The target is a CENP-V/GFA domain-containing protein from Gammaproteobacteria, possibly a single domain of it.

Target sequence: MKHTLETYKGSCLCKEISFEVHGFEQHIAHCHCSMCRKFHGSAYGTLAKVHELTWLSGKELLKEYVAPNGTTRTFCSHCGSSIGFRSKGCSLSEIELALALFDEDIPVQIDAHIFTDYKSNWDEITSALPQYQEGRKLPD

Starting minibinder sequence: GREDLTLEEDEALIRREYEAALRELRAQLARPGLSEADRRGLEEMIKQLEYNEPGALKPAEERAARRAAQQ

Predicted structure:
Amino acid sequence: MKHTLETYKGSCLCKEISFEVHGFEQHIAHCHCSMCRKFHGSAYGTLAKVHELTWLSGKELLKEYVAPNGTTRTFCSHCGSSIGFRSKGCSLSEIELALALFDEDIPVQIDAHIFTDYKSNWDEITSALPQYQEGRKLPD
Amino acid sequence: GREDLTLEEDEALIRREYEAALRELRAQLARPGLSEADRRGLEEMIKQLEYNEPGALKPAEERAARRAAQQ
Repeated sequence: MKHTLETYKGSCLCKEISFEVHGFEQHIAHCHCSMCRKFHGSAYGTLAKVHELTWLSGKELLKEYVAPNGTTRTFCSHCGSSIGFRSKGCSLSEIELALALFDEDIPVQIDAHIFTDYKSNWDEITSALPQYQEGRKLPD
Repeated sequence: GREDLTLEEDEALIRREYEAALRELRAQLARPGLSEADRRGLEEMIKQLEYNEPGALKPAEERAARRAAQQ
């Protein structure tokens, strides 16, 4: 109900890039793969597919890095904020957004840790969430 | 562009693109003389690409649904 009528706003660190979305796709995980760790400068990355993404400002500041496997990571060219991720074959309109960018509470629930085989040794997972050594096993 | 493809054509293109990318990465993995770090990095990229393929097919379904709704 609320998520169908509300918008959720986010921005990069320098605030020159800003956007809004109308909702989030379920099954959001903390990804411990080395690419996520390096891109986010963190123990893991947390991104979600979104509904009805609109770039409110600063879209021209988006810059992309395309990895050898064809995945694209998008960041702010001014402040370096990690903005999003898209799989090979997906366009910018299909970008997954870093949840850390939202400037307000958002109606999401993290339900797993994935690629934990690639987790940094200095971080401990203390939650009871399911852990997958690689990709998530899809429920039947 | 992809917006002009049938669902079957769009999905087939995505699958071919993923197959080609996987084939290239596996060929790199098979080269002699890789360091353990390079081998692990290539393996990680392959697993990530395999994990991502279902998600890349979903936008094709959404594009096809939009085309049907416009007709």

All structures and effects described here are predictions from a structural model, and none has been verified by measurement.

The first candidate carries R2K and E17M in the binder, and its predicted binding is about level with the starting design. R2, in the opening loop, donates a hydrogen bond to the backbone of target G89, whereas lysine makes no lasting contact. In helix 1, E17 only grazes target K88 and G89, while methionine settles against K88. Either both changes matter little or they offset each other. The starting design stays in place.

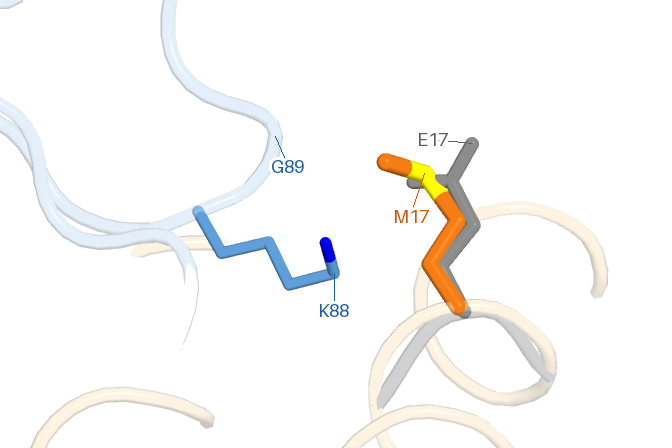
E17M near target K88 and G89, with the old side chain in gray, the new one in orange and the target's residues in blue. Only one of the repeated predictions is pictured each time, with dashes for its possible hydrogen bonds; the text counts only contacts that most of the models share.

Y18R with K47I is expected to lower affinity for the target. Y18, in helix 1, lies against target K88 and hydrogen-bonds to its backbone, and K47, in helix 2, forms a salt bridge with target E134. The model cannot place the variant reliably, so its new contacts are unknown. Plausibly, arginine is unwelcome beside a lysine, and isoleucine cannot supply the charge that E134 pairs with. The pair is dropped.

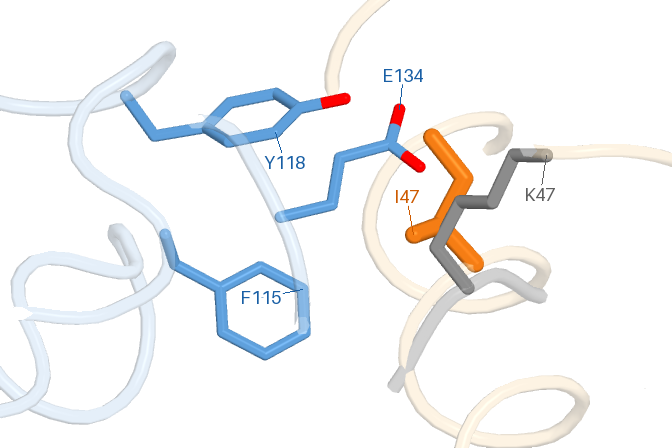
K47I with target F115, Y118 and E134.

For Y18S with Q48L, the predicted binding verdict is unfavorable. Serine removes the ring that rests on target K88. Leucine takes away the amide of Q48, a helix 2 residue that touches target M35 and F115. No dependable complex emerges and neither substitution is kept, although having two setbacks involve Y18 hints that the tyrosine matters.

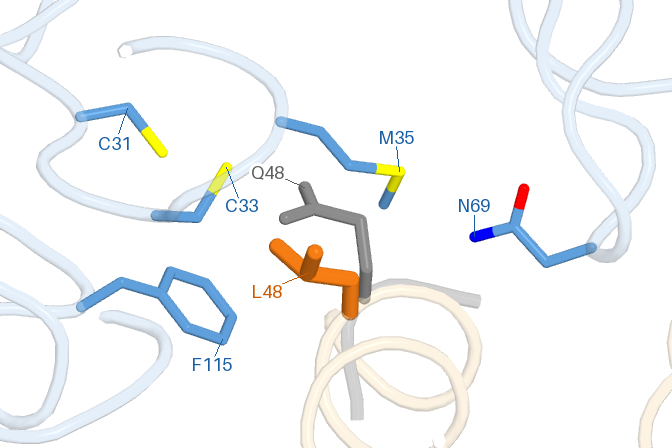
Q48L among target C31, C33, M35, N69 and F115.

Under M45N and L49W, both in helix 2, computed affinity goes down. M45 spans target M35, P68 and N69, and its backbone hydrogen-bonds to N69, while L49 touches target K88. The variant's position on the target is uncertain. Asparagine may be too short and polar to replace methionine, or tryptophan too bulky for the space beside K88. Both are set aside.

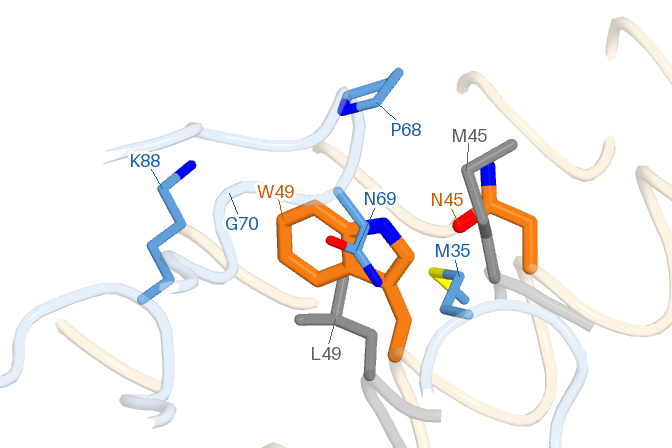
M45N and L49W with target M35, P68, N69, G70 and K88.

The A21I and L49A variant is predicted to bind more strongly. In helix 1, A21 touches only target K88, whereas isoleucine reaches N69 as well. Across in helix 2, the shortened residue 49 gives up K88 and just brushes N69. Binder E17 also gains contact with K88, and binder L25 with target P68. One reading is that the substitutions are complementary, with alanine freeing room for isoleucine, though neither is tested alone. This becomes the best design so far.

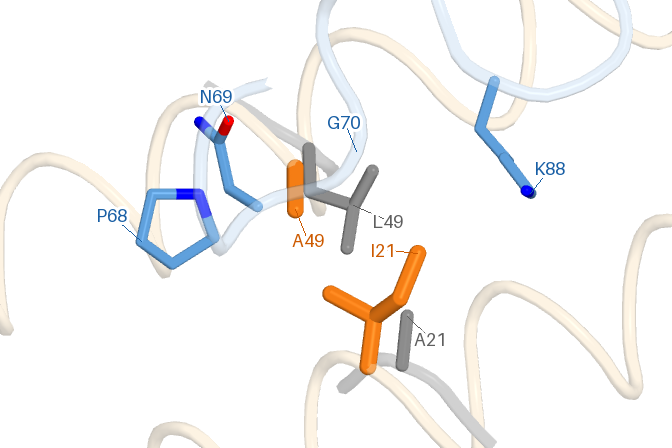
A21I and L49A with target P68, N69, G70 and K88.

In the model, the candidate with R40H and Y51W performs far worse than the best design so far. Both positions are in helix 2. R40 hydrogen-bonds to the backbone of target D117 and leans on Y118, and Y51 lies across target I114, F115 and G135. The variant has no well-defined placement. Histidine may lack the reach of arginine, and tryptophan may overfill a surface that accommodates tyrosine. Neither is carried forward.

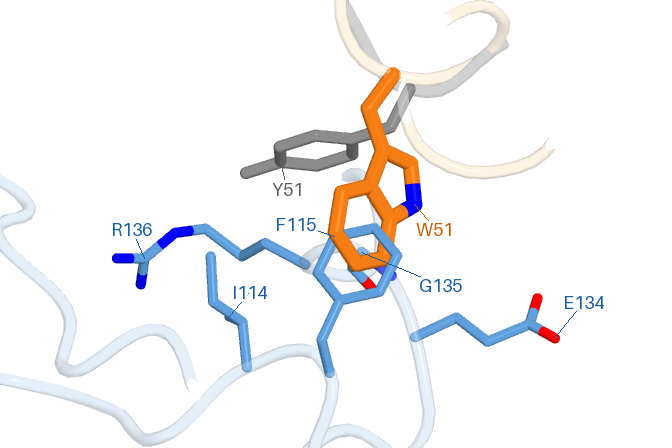
Y51W, laid onto the earlier design's pose, with target I114, F115, E134, G135 and R136.

Next we examine K47R with R63P, and the result is a large predicted loss. These helix 2 residues each form a salt bridge, K47 with target E134 and R63 with target E94. The model finds no trustworthy arrangement for the variant. Arginine at 47 at least preserves the charge. Proline at 63 removes a charge and cannot donate a helical backbone hydrogen bond, which makes it the likelier, though unproven, cause. The pair is discarded.

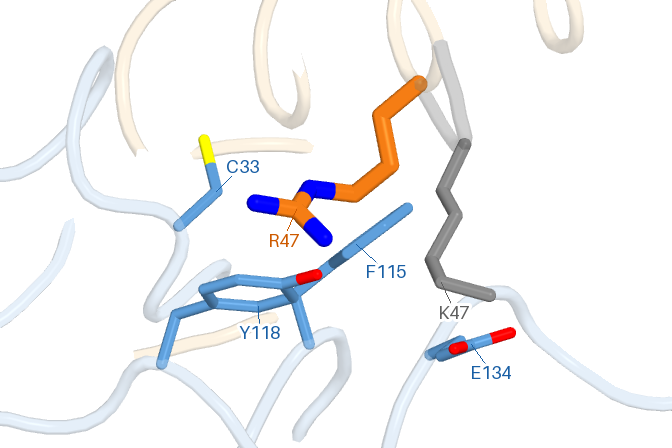
K47R, laid onto the earlier design's pose, with target C33, F115, Y118 and E134.

E11K with P59V is expected to raise affinity greatly. Position 11, in helix 1, has no stable contact with the target before or after. In helix 2, P59 touches target E94, and valine touches both E94 and C90. Binder R66 gains a salt bridge to E94, while binder E44 loses contact with target C33 and binder Q48 with target M35. Removing a proline may let helix 2 run more regularly and present its arginines better, but an indirect contribution from the charge reversal at 11 cannot be excluded. Both substitutions join A21I and L49A in the best design so far.

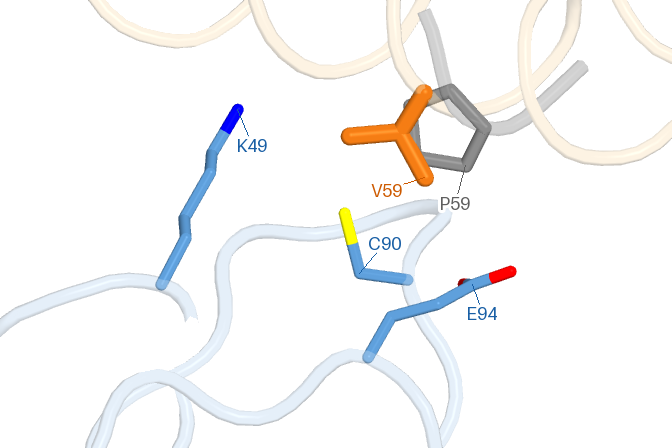
P59V with target K49, C90 and E94.

Looking at E17N with Y18Q, the computed verdict is strongly unfavorable. Asparagine at 17 still touches target K88, as the glutamate does, although without a negative charge. Glutamine at 18 loses both the tyrosine's contact with K88 and its hydrogen bond to that residue's backbone. Added contacts from helix 2 to target C33, M35 and I114 do not compensate. Together with the arginine and serine variants, this suggests that an aromatic ring suits position 18. The candidate is not kept.

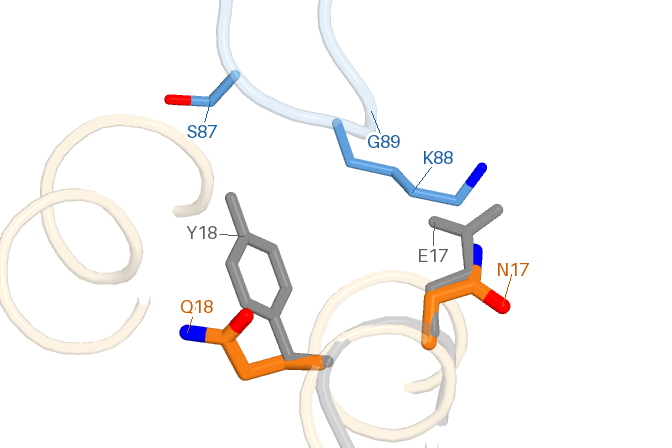
E17N and Y18Q with target S87, K88 and G89.

With E17V and E44S, predicted affinity falls sharply. Valine maintains the contact with target K88. The clearer change is in helix 2, where E44 hydrogen-bonds to both the backbone and the side chain of target S34 and also touches Y118. Serine retains only Y118. A carboxylate can accept both bonds at once, and serine is probably too short to reach either partner. The best design so far is unchanged.

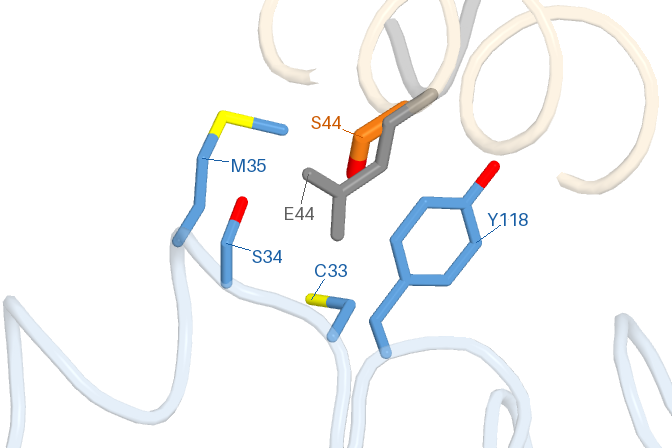
E44S with target C33, S34, M35 and Y118.

The E17R and E62Q variant is predicted to bind much less strongly. E17 sits against target K88, and E62, in helix 2, lies near the like charge of target E25. Neutralizing 62 should ease a repulsion, but arginine at 17 could create another with K88. That explanation is tentative, since the model cannot settle on a bound structure. Neither substitution is retained.

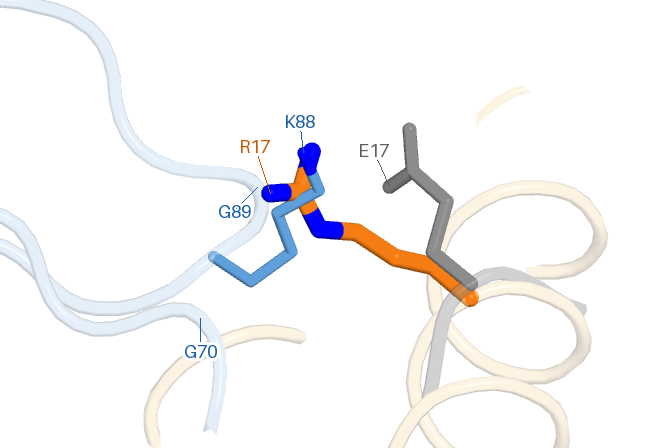
E17R, laid onto the earlier design's pose, with target G70, K88 and G89.

Against the target, Y51E with R63K is modelled as performing far worse than the best design so far. At this stage Y51 covers target F115, G135 and R136, and R63 both rests against target E94 and forms a salt bridge with it. The variant's contacts cannot be read with confidence. Glutamate probably replaces a broad ring poorly, even with R136 nearby, while lysine keeps the charge at 63 but offers fewer hydrogen-bonding options. The pair is dropped.

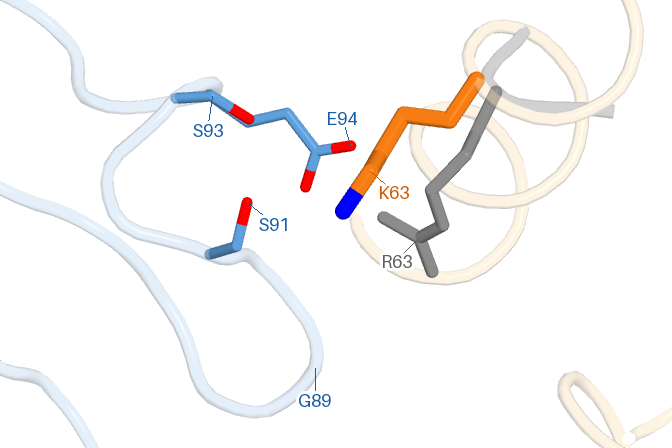
R63K, laid onto the earlier design's pose, with target G89, S91, S93 and E94.

Binding is next computed for L25G with R40H, and the result is a large loss. Binder L25, in helix 1, covers target P68 and N69, and glycine leaves no contact there. R40 by now only skims target Y118, and histidine actually makes fuller contact with it, while binder Q48 regains target M35. Glycine is therefore the more natural suspect, as it removes a nonpolar contact and tends to weaken helices. Still, R40H appears in two poor candidates and cannot be cleared. Both are left behind.

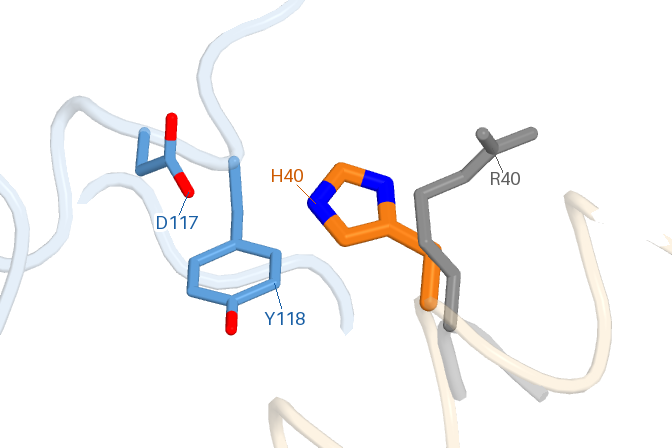
R40H with target D117 and Y118.

E19D with Q70R is expected to leave affinity essentially intact. Position 19 in helix 1 and position 70 at the end of helix 2 make no sustained contact with the target, with either the old or the new residues. That probably explains the tolerance. With nothing gained, the best design so far stands.

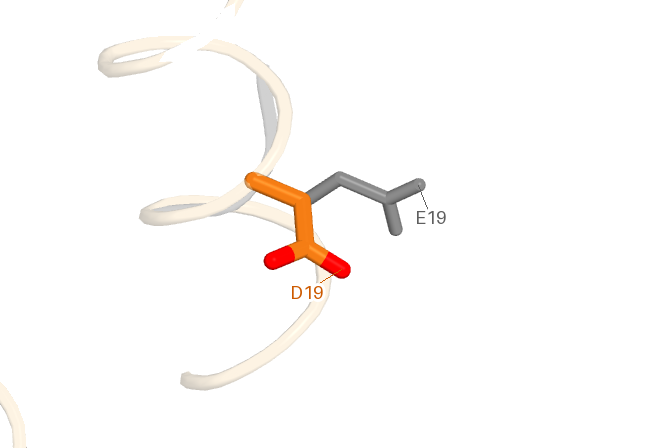
E19D, with no target residue close enough to be drawn.

For Q48T with N52T, both in helix 2, the predicted verdict is neutral. Q48 now touches target C33 and F115 and hydrogen-bonds to N69. Threonine keeps F115 and the hydrogen bond, exchanging C33 for M35. N52 rests on target S87, whereas threonine only skirts T71, F85 and S87. Elsewhere, binder E44 and Y51 pick up target C33 and I114, while the hydrogen bonds from binder Y18 and the M45 backbone disappear. Those two bonds thus seem dispensable when other contacts shift. The substitutions are tolerated but not adopted.

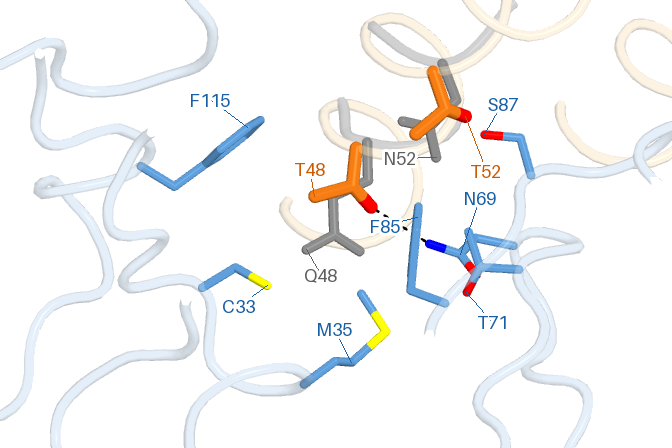
Q48T and N52T with target C33, M35, N69, T71, F85, S87 and F115.

Under E44S and Q48L, computed affinity drops steeply. Serine again forfeits both hydrogen bonds to target S34 and keeps only Y118. Leucine touches target C33, M35 and F115, but cannot hydrogen-bond to N69 as glutamine and threonine do. Extra nonpolar contact apparently fails to repay the missing polar bonds, although the cost cannot be divided between the two positions. The candidate is set aside.

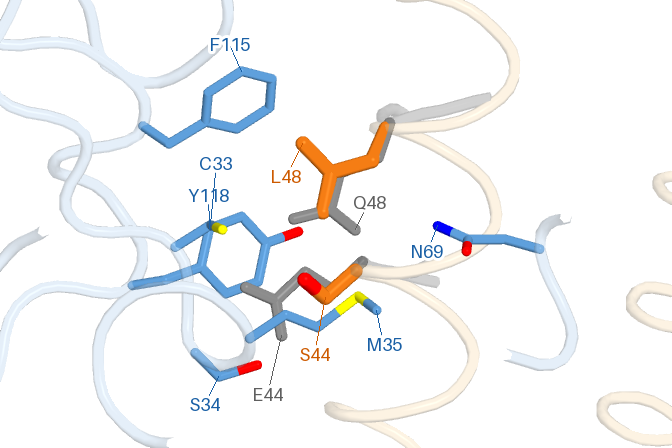
Q48L and E44S with target C33, S34, M35, N69, F115 and Y118.

The E44A and E62Q variant probably binds less strongly, according to the model. Alanine, like serine, keeps target Y118 and loses S34. Glutamine at 62 removes the like-charge pairing with target E25 and hardly contacts it, and binder Q48 trades target F115 for M35. The loss is smaller than with either E44S candidate, perhaps because alanine favors a helix or because a repulsion is relieved. Neither substitution is carried forward.

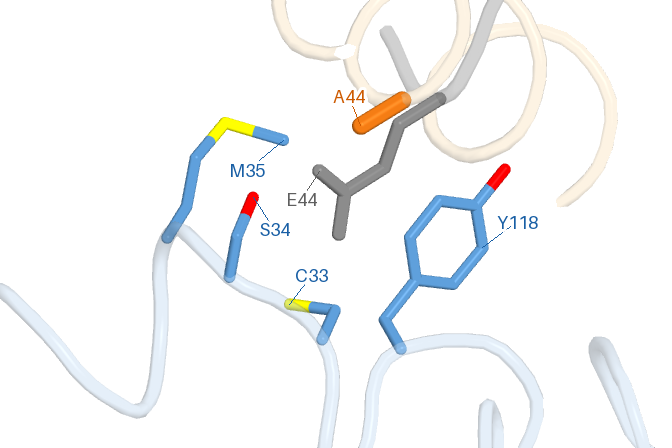
E44A with target C33, S34, M35 and Y118.

The candidate with E44R and R63H is predicted to perform far worse than the best design so far. Arginine puts a long hydrogen-bond donor where glutamate accepts bonds from target S34. Histidine, shorter and mostly uncharged, is unlikely to preserve the salt bridge from 63 to target E94. The model offers no reliable complex to confirm either explanation, and the pair is discarded.

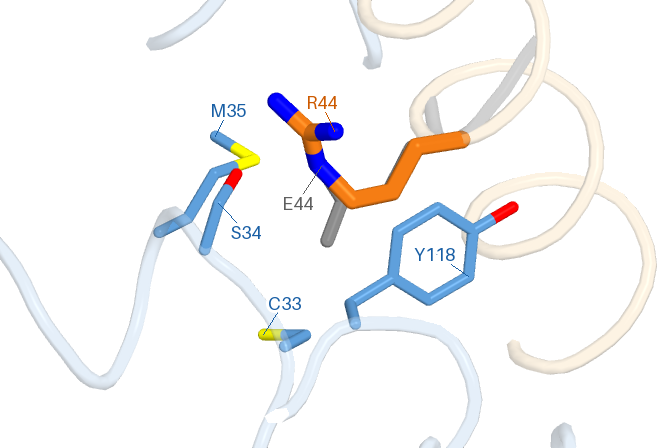
E44R, laid onto the earlier design's pose, with target C33, S34, M35 and Y118.

We examine R2V with M45H, and the result is a predicted loss. Valine gives up the contact that R2 makes with target G89. Histidine at 45 still touches target M35, P68 and N69, but the backbone hydrogen bond to N69 is gone, while binder Q48 gains M35. Earlier candidates lose the G89 contact or that bond without a net penalty, so the contacts alone do not explain this outcome. A polar ring may simply fit less well than flexible methionine. The substitutions are not kept.

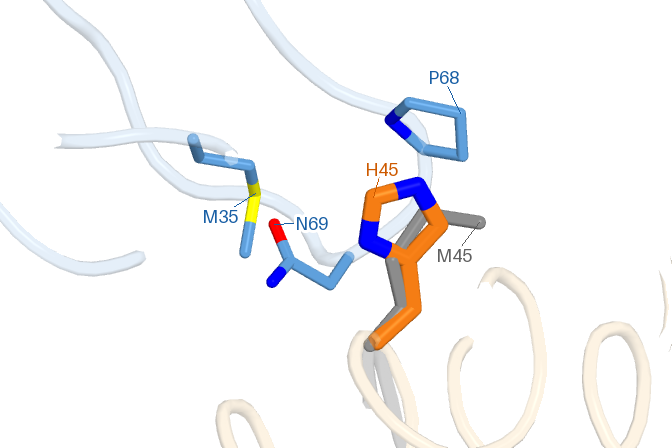
M45H with target M35, P68 and N69.

The best design overall carries E11K, A21I, L49A and P59V. It is predicted to bind far better than the starting design, with a confidently modelled interface.

Final sequence: GREDLTLEEDKALIRREYEAILRELRAQLARPGLSEADRRGLEEMIKQAEYNEPGALKVAEERAARRAAQQ

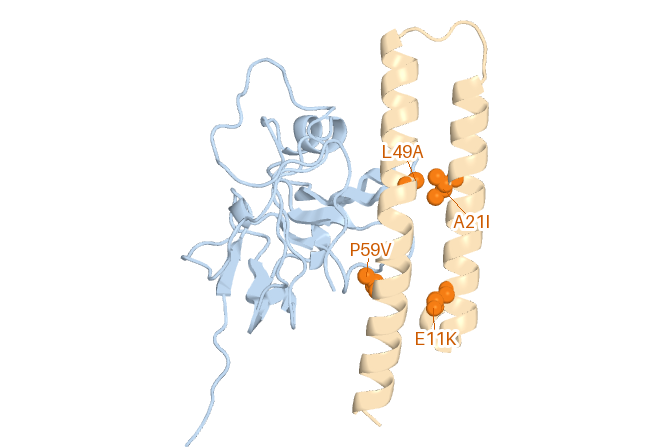
The whole final complex, with the target in pale blue, the binder in pale orange and the side chains that differ from the start as orange spheres.

Because every candidate changes two residues, the preferences at single positions are inferences. In helix 1, the predictions favor an aromatic Y18 against target K88, with E17 alongside, and nonpolar I21 and L25 over the stretch from K88 to N69 and P68. Isoleucine at 21 is favored together with a small alanine at 49.

In helix 2, they favor glutamate at 44 to hydrogen-bond with target S34, methionine at 45 across target M35 and P68, and glutamine or threonine at 48 to hydrogen-bond with target N69. K47 supplies the positive charge for target E134, and Y51 a flat ring for target F115, G135 and R136. Further along, valine at 59, introduced with K11, meets target C90, and arginines at 63 and 66 pair with target E94.

The predictions argue against replacing Y18, E44, Y51 or R63, against proline or glycine at helical contact positions, and against a positive charge next to target K88. They also caution against trading hydrogen bonds for nonpolar contact, since touching more of the target does not by itself raise predicted affinity.